The target was a 5'-deoxynucleotidase from Galdieria. Its site was a mostly helical surface, approached by the second and third helices of an 85-residue minibinder.

Target sequence: MNSDTEPLCFTENEASSSNLLEFLLLCGKLKETKRKGWVDHHIRYPESVSDHMYRMALFCFCSCPNHLNRDKLVKLALVHDLGESLVGDITPHDGISPEEKNRKEAEAFRKIRDEYLSSCTVGQELYDLWNEYENNLSEEAKFVKQVDKLEMLIQAFEYERDQHMDLSDFFMSSSHCIHNDKLLGILKLLQARRGEWRRSIR

Starting binder: SGNYDAMNIKELMEALKEQYVKLEDRKAAGDDDPELLALIEEVERFYSAYLDSKGNMPPGAPNAAAVEQRFMAEAARLIRLMEAL

Predicted complex (target, then binder):
Amino acid sequence: MNSDTEPLCFTENEASSSNLLEFLLLCGKLKETKRKGWVDHHIRYPESVSDHMYRMALFCFCSCPNHLNRDKLVKLALVHDLGESLVGDITPHDGISPEEKNRKEAEAFRKIRDEYLSSCTVGQELYDLWNEYENNLSEEAKFVKQVDKLEMLIQAFEYERDQHMDLSDFFMSSSHCIHNDKLLGILKLLQARRGEWRRSIR
Amino acid sequence: SGNYDAMNIKELMEALKEQYVKLEDRKAAGDDDPELLALIEEVERFYSAYLDSKGNMPPGAPNAAAVEQRFMAEAARLIRLMEAL
């Protein structure tokens, strides 16, 4: 057997290095892509998509249940929104059906695979991770979706506290999505902290 | 209560939020009444379903008014339940 592992498939030729650079420049757009939910609520200095993905990944790293694969959780968090570098942050308020959103994101990941990372297997791995997350294909994906919601709720509290806003609709729409025991414990602590803050400003 | 029947969807969702925050504050302060907790969760699931419906309904869809009317009626029902609690 020739090789049992296939590393990140960057050859040392100029074309392959150029493709990687273009991919990294594309990833850089995530640092400039403001989270649409915060923009729609007129948050000053709203976080980027990449800010959200980073804290999700760190959250997954620190909170991985014993029976799940920590490396998989971190990869899912880092990759799931990567397609937003091409299509932007699509929200329910955009009037786009879930099927159309899925199609646009799938096209974005195929473009990343086929145009940016075409000479290596990592592009397919990125697509497979997105698909796993999008379609809840694993217990890891189901966990990371809860982390996604809880990370957002932590951010919502931070904005409420720091900018004196009401973001209760985020809690209303997403708190019930969290049912993992460890994540529920964190949500309970967050809600207690939020209640203390609301009482302190009355 | 009759006031809720005269409200549009936007007004109803704001009223729903106002009542929800009051119950959430009671929960955060340690109120573990099963009726309170169950109603909070019911409101959260309703609101999530409402947002999903908005994302799934193209502008001008044939049954959009009927769907909206069902959400308005349910919002009014939930508001009244929260007020009674």

All structures and binding effects here were computed, and none was measured. Each step was compared with the incumbent, meaning the best design up to that point.

Step 1 put serine in place of the binder's Ala28, a helix 2 residue that only grazed the target's Gln191, Ala192 and Gly195. With the incumbent as the baseline, this raised predicted affinity. Ser28 formed a hydrogen bond to the target's Arg199, so the hydroxyl probably supplied a polar partner while adding little bulk. The mutation was carried forward.

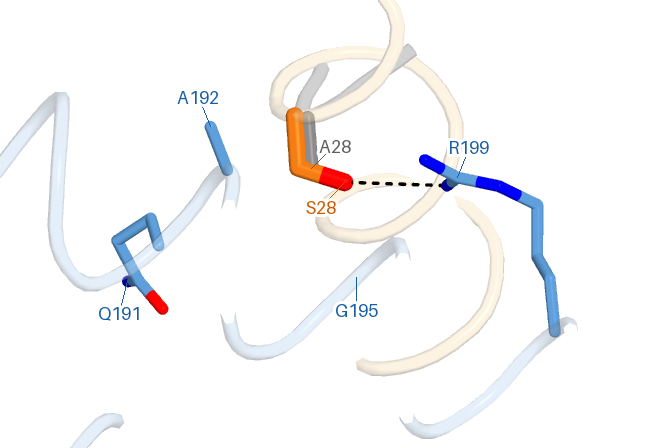
Serine (orange) in place of Ala28 (gray), with target residues Gln191, Ala192, Gly195 and Arg199 in blue. Dashes in these pictures mark polar contacts in a single prediction; the discussion ignores those that don't recur across predictions.

Step 2 tried valine in place of Ser28, the new partner of the target's Arg199. The prediction amounted to a setback. Valine packed against the target's Gln191 but had no way to hydrogen bond with the arginine, apparently a poor trade. Serine stayed.

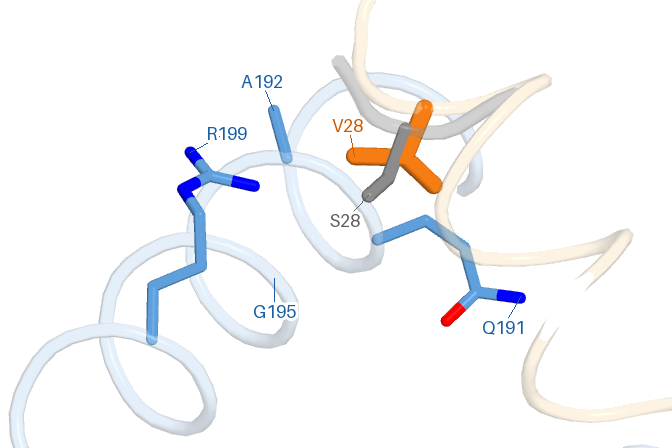
Valine in place of Ser28, beside the target's Gln191, Ala192, Gly195 and Arg199.

Step 3 put methionine in place of Lys17 on helix 2. In the incumbent, this lysine formed salt bridges with the target's Asp166 and Asp169 and lay against Ser168 and Met172. After the mutation, the binder showed a loss in predicted affinity. Met17 packed on the target's Ser168, Asp169 and Met172, but both salt bridges were gone, as was the contact between binder Ser48 and target Ser173. This particular flexible side chain may not have packed well enough to repay those losses.

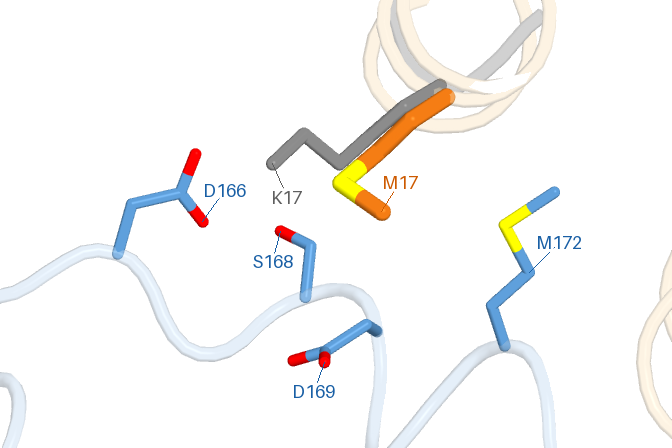
Methionine in place of Lys17, with the target's Asp166, Ser168, Asp169 and Met172.

Step 4 tried isoleucine in place of the neighbouring Leu16, which rested on the target's Met172. Predicted affinity for the variant went down. Ile16 hardly reached the methionine, and the binder's Ser48 contact again dropped out. The two isomers are similarly hydrophobic, so shape was the likely cause: isoleucine branches closer to the backbone and places its bulk differently.

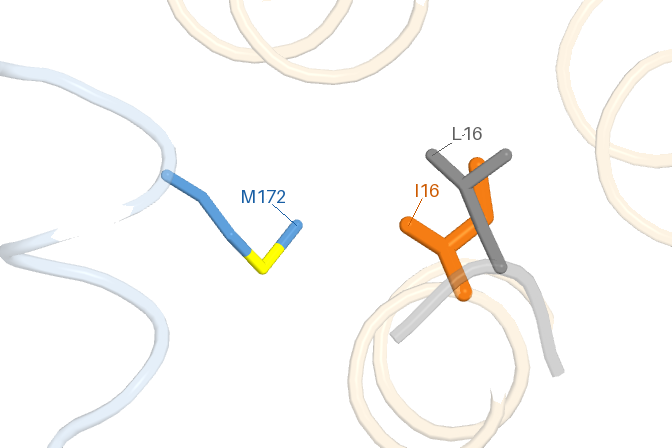
Isoleucine in place of Leu16, next to the target's Met172.

Step 5 put valine in place of Leu51, a helix 3 residue in marginal contact with the target's Ser173. Checked in silico, it looked like a wash. Val51 packed on the target's Pro92, and binder residues Val21, Glu24 and Lys54 picked up contacts with Arg198, Gln191 and His93, respectively. Meanwhile, the binder's Lys17 lost its bridge to Asp169 and its Glu44 stopped packing on His176. Gains and losses seemed to cancel, and leucine stayed.

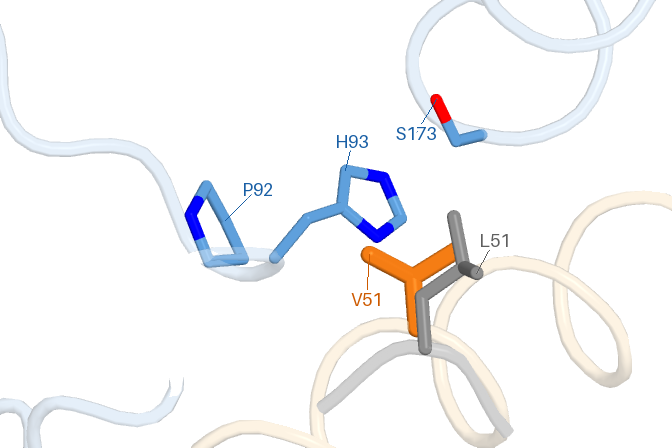
Valine in place of Leu51, with the target's Pro92, His93 and Ser173.

Step 6 combined leucine in place of Glu24, tyrosine in place of Glu44 and alanine in place of Asn56. Glu24 had only brushed the target's Gln191, and Asn56 had rested on Pro98. Glu44, on helix 3, had packed against the target's Met172 and His176 and hydrogen bonded to the His176 backbone. Against the incumbent, the trio sharply lowered predicted affinity. No reliable bound arrangement emerged, so there were no new contacts to read. Replacing the well-connected Glu44 with a bulky ring was a plausible cause, though this step could not separate the three mutations.

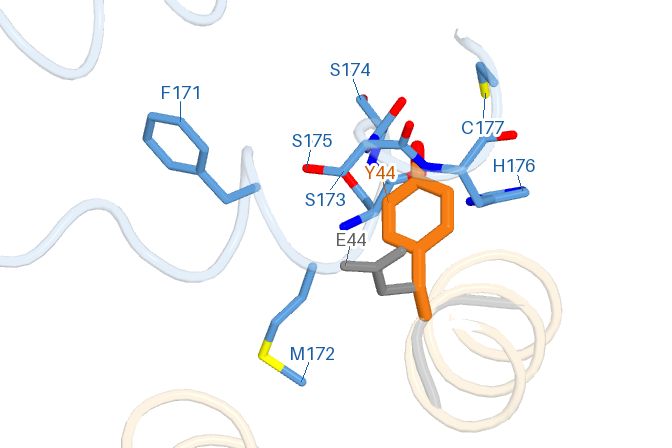
Tyrosine in place of Glu44, with the variant laid onto the earlier design's pose near target residues Phe171 to Cys177.

Step 7 brought tryptophan in place of Leu16, isoleucine in place of Ala29 and valine in place of Asn56. The old residues had, respectively, packed on the target's Met172, skimmed Arg199 and packed on Pro98. The computed result was a major setback. Trp16 still met Met172 and Ile29 remained peripheral, while Val56 held no consistent target contact and the binder's Ser48 left Ser173. An awkward fit for the large ring or the loss of the Pro98 contact could have contributed, but neither was tested alone.

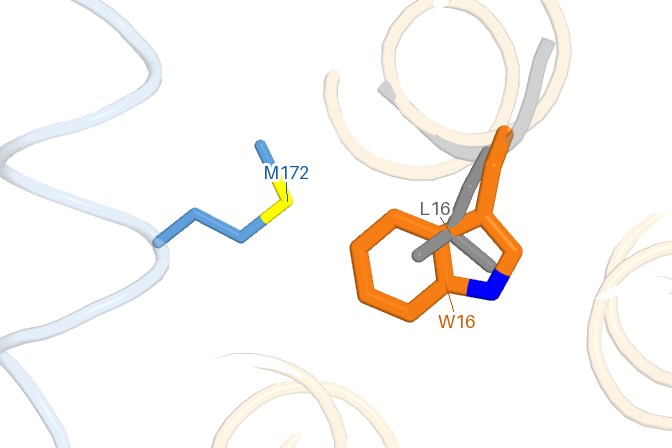
Tryptophan in place of Leu16, beside the target's Met172.

Step 8 tried histidine in place of Ser28, whose hydroxyl bonded to the target's Arg199. The binder came out with lower predicted affinity than the incumbent. His28 packed against and hydrogen bonded to the target's Gln191 instead, and the binder's Ser48 contact was lost. Both valine and histidine had now swapped Arg199 for Gln191 and fared worse, suggesting that this position favored a small side chain able to bond with the arginine.

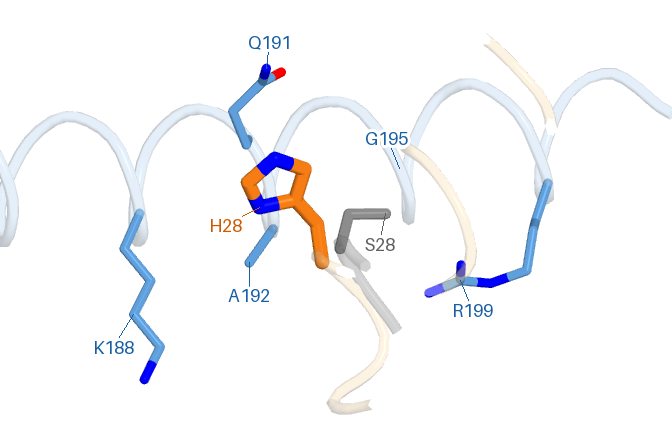
Histidine in place of Ser28, with the target's Lys188, Gln191, Ala192, Gly195 and Arg199.

Step 9 put tryptophan in place of Tyr20, a helix 2 residue lying on the target's Met172. Predicted affinity went up. Trp20 kept that contact and also reached the target's Phe171, so the broader ring probably covered more of this hydrophobic patch. The gain came even though the binder's Lys17 lost its bridge to Asp166 and its Ser48 left Ser173, which made the Ser48 contact a weak explanation for the earlier setbacks. Trp20 joined Ser28 in the incumbent.

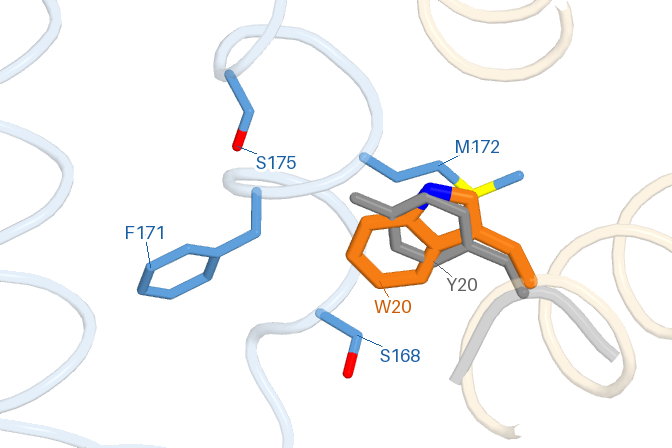
Tryptophan in place of Tyr20, with the target's Ser168, Phe171, Met172 and Ser175.

Step 10 tried alanine in place of Gly55 on helix 3, which made only glancing contact with the target's Pro92, Gly95 and Ile96. In silico, the mutation made no clear difference. The added methyl group packed on Pro92, but that contact was presumably too small to matter by itself. The incumbent kept its glycine.

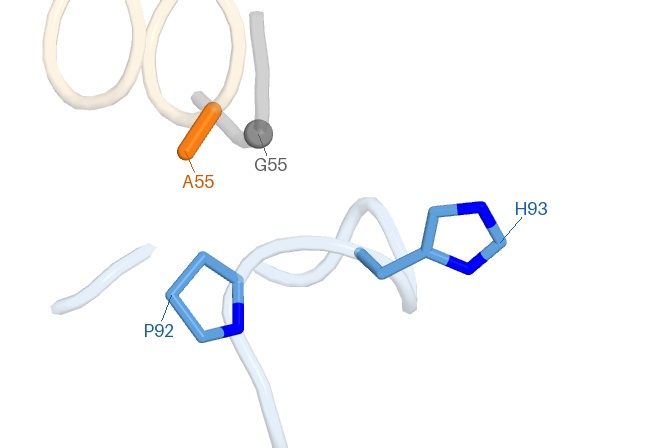
Alanine in place of Gly55, near the target's Pro92 and His93.

Step 11 combined glutamine in place of Glu24, aspartate in place of Arg45 and threonine in place of Tyr47. Glu24 had lightly touched the target's Gln191, Arg45 had packed on His176, and Tyr47 had covered Met172 and Ser173. Relative to the incumbent, the set greatly lowered predicted affinity. Gln24 packed on Gln191 and Asp45 added a hydrogen bond to His176, but Thr47 reached only Ser173. The binder's Leu16 also lost Met172, while its Asp25 and Ser28 left Arg199 for Arg198 and the Gln191 backbone. Uncovering Met172 and releasing Arg199 probably outweighed the new contacts, although no single mutation could be blamed.

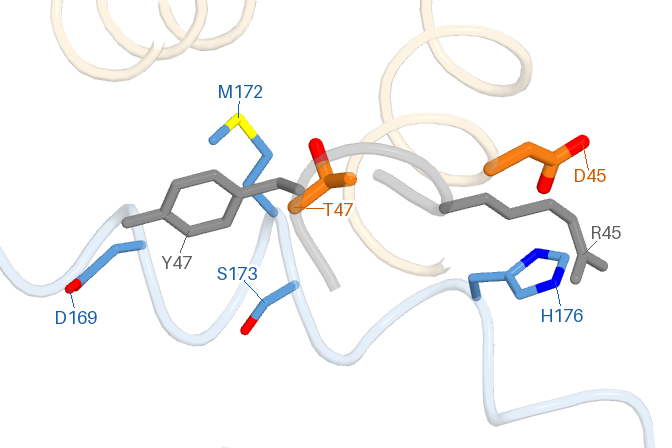
Threonine in place of Tyr47 and aspartate in place of Arg45, with the target's Asp169, Met172, Ser173 and His176.

Step 12 brought alanine in place of Leu16, histidine in place of Lys17 and tyrosine in place of Trp20. All three old residues had packed on the target's Met172, with Lys17 also bridging to Asp169 and Trp20 reaching Phe171. The prediction was a severe setback, and the model could not place the binder with confidence. Tyrosine was already the weaker option at position 20, and changing two more Met172 contacts at once plausibly stripped too much from that patch.

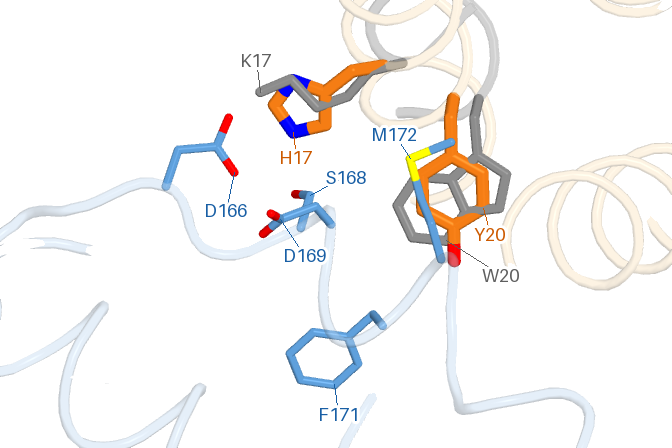
Histidine in place of Lys17 and tyrosine in place of Trp20, with the target's Asp166, Ser168, Asp169, Phe171 and Met172.

Step 13 put glutamine in place of Glu44, which packed on the target's Met172 and His176 and bonded to the His176 backbone. After this mutation, the binder showed a large loss in predicted affinity. Gln44 retained only Met172. Farther away, the binder's Asp25 traded its bridges to Arg199 and Arg202 for one to Arg198, and new hydrogen bonds from binder Glu24 to Gln191 and binder Ser48 to His176 did not compensate. Glutamine is nearly the same size as glutamate, so the charged carboxylate, a strong hydrogen bond acceptor, was probably what mattered.

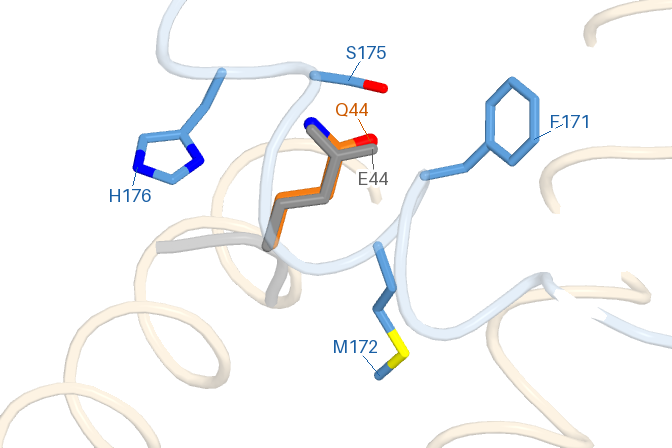
Glutamine in place of Glu44, with the target's Phe171, Met172, Ser175 and His176.

Step 14 combined leucine in place of Lys17, methionine in place of Lys27 and alanine in place of Gly55. Lys17 had bridged to the target's Asp169 and packed on Met172, Lys27 had grazed Gln191, and Gly55 had sat loosely by Pro92, Gly95 and Ile96. Predicted affinity for the variant rose, and all three mutations were kept. Leu17 packed on the target's Ser168, Asp169 and Met172, Met27 stayed peripheral, Ala55 met Pro92, and the binder's Glu24 gained a salt bridge to Arg194.

Ala55 alone had been neutral, which pointed toward the other two mutations or the combination. The Lys17 salt bridge was evidently dispensable here. Methionine at position 17 had touched the same residues as leucine and fared worse, however, so contacts alone did not explain the difference. Side-chain shape or the accompanying mutations, including Trp20, may have mattered.

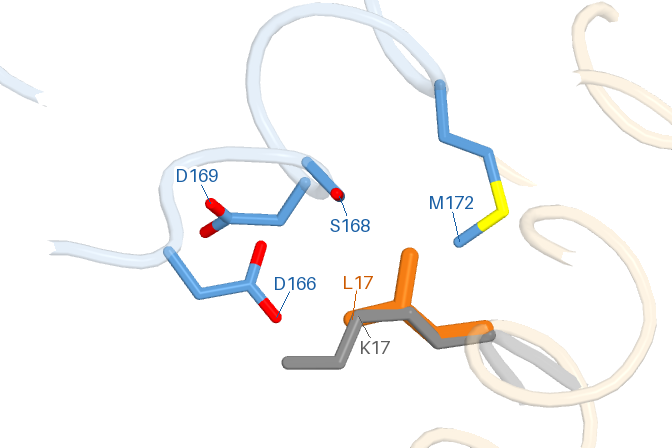
Leucine in place of Lys17, with the target's Asp166, Ser168, Asp169 and Met172.

Step 15 tried histidine in place of Glu44, still packed on the target's Met172 and His176 and bonded to the latter's backbone. Checked in silico, it looked like a steep downgrade, with no dependable bound pose. Like glutamine and tyrosine, histidine lacks the carboxylate, which supported the inference that this position relied on it.

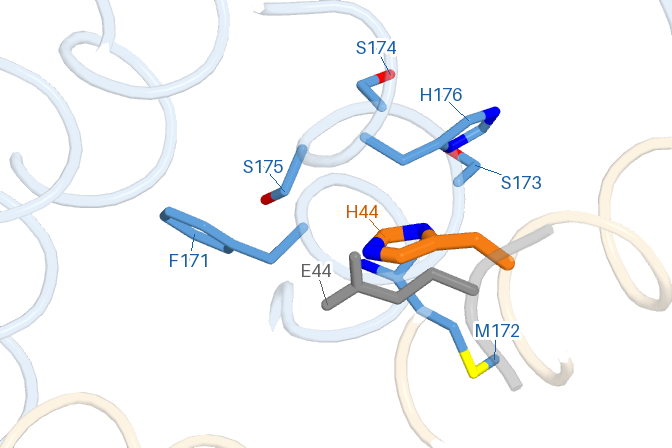
Histidine in place of Glu44, near target residues Phe171 to His176.

The best design overall came from step 14 and carried Leu17, Trp20, Met27, Ser28 and Ala55. Its predicted binding was far better than the starting design's, and its interface was modelled with confidence.

Final binder: SGNYDAMNIKELMEALLEQWVKLEDRMSAGDDDPELLALIEEVERFYSAYLDSKANMPPGAPNAAAVEQRFMAEAARLIRLMEAL

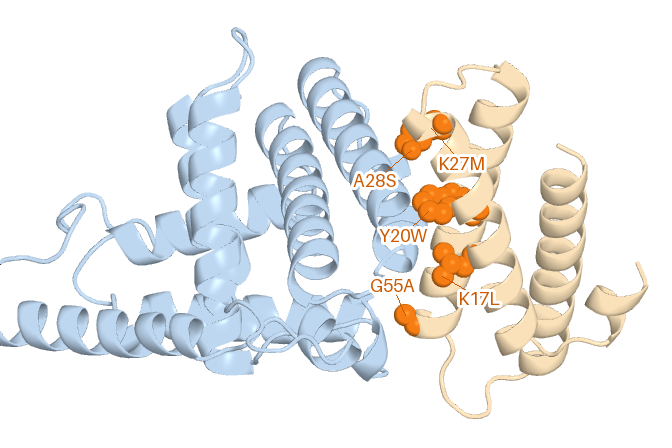
The final complex, with the target in pale blue, the binder in pale orange and the side chains that differ from the start as orange spheres.

For this target, the predictions favored hydrophobic cover around its Met172, supplied by the binder's Leu16, Leu17, Trp20 and Tyr47, with the tryptophan extending to Phe171. They strongly favored glutamate at binder position 44, bonded to the target's His176 backbone, with the binder's Arg45 packed alongside. The target's arginines were met by acidic or small polar side chains: binder Glu24 at Arg194, Asp25 at Arg199 and Arg202, and Ser28 at Arg199. The binder's Ala55 and Asn56 added contacts with Pro92 and Pro98, though neither was shown to help alone. The predictions argued against replacing Glu44, putting isoleucine at position 16, enlarging Ser28, or thinning the cover over Met172, even when new contacts appeared elsewhere.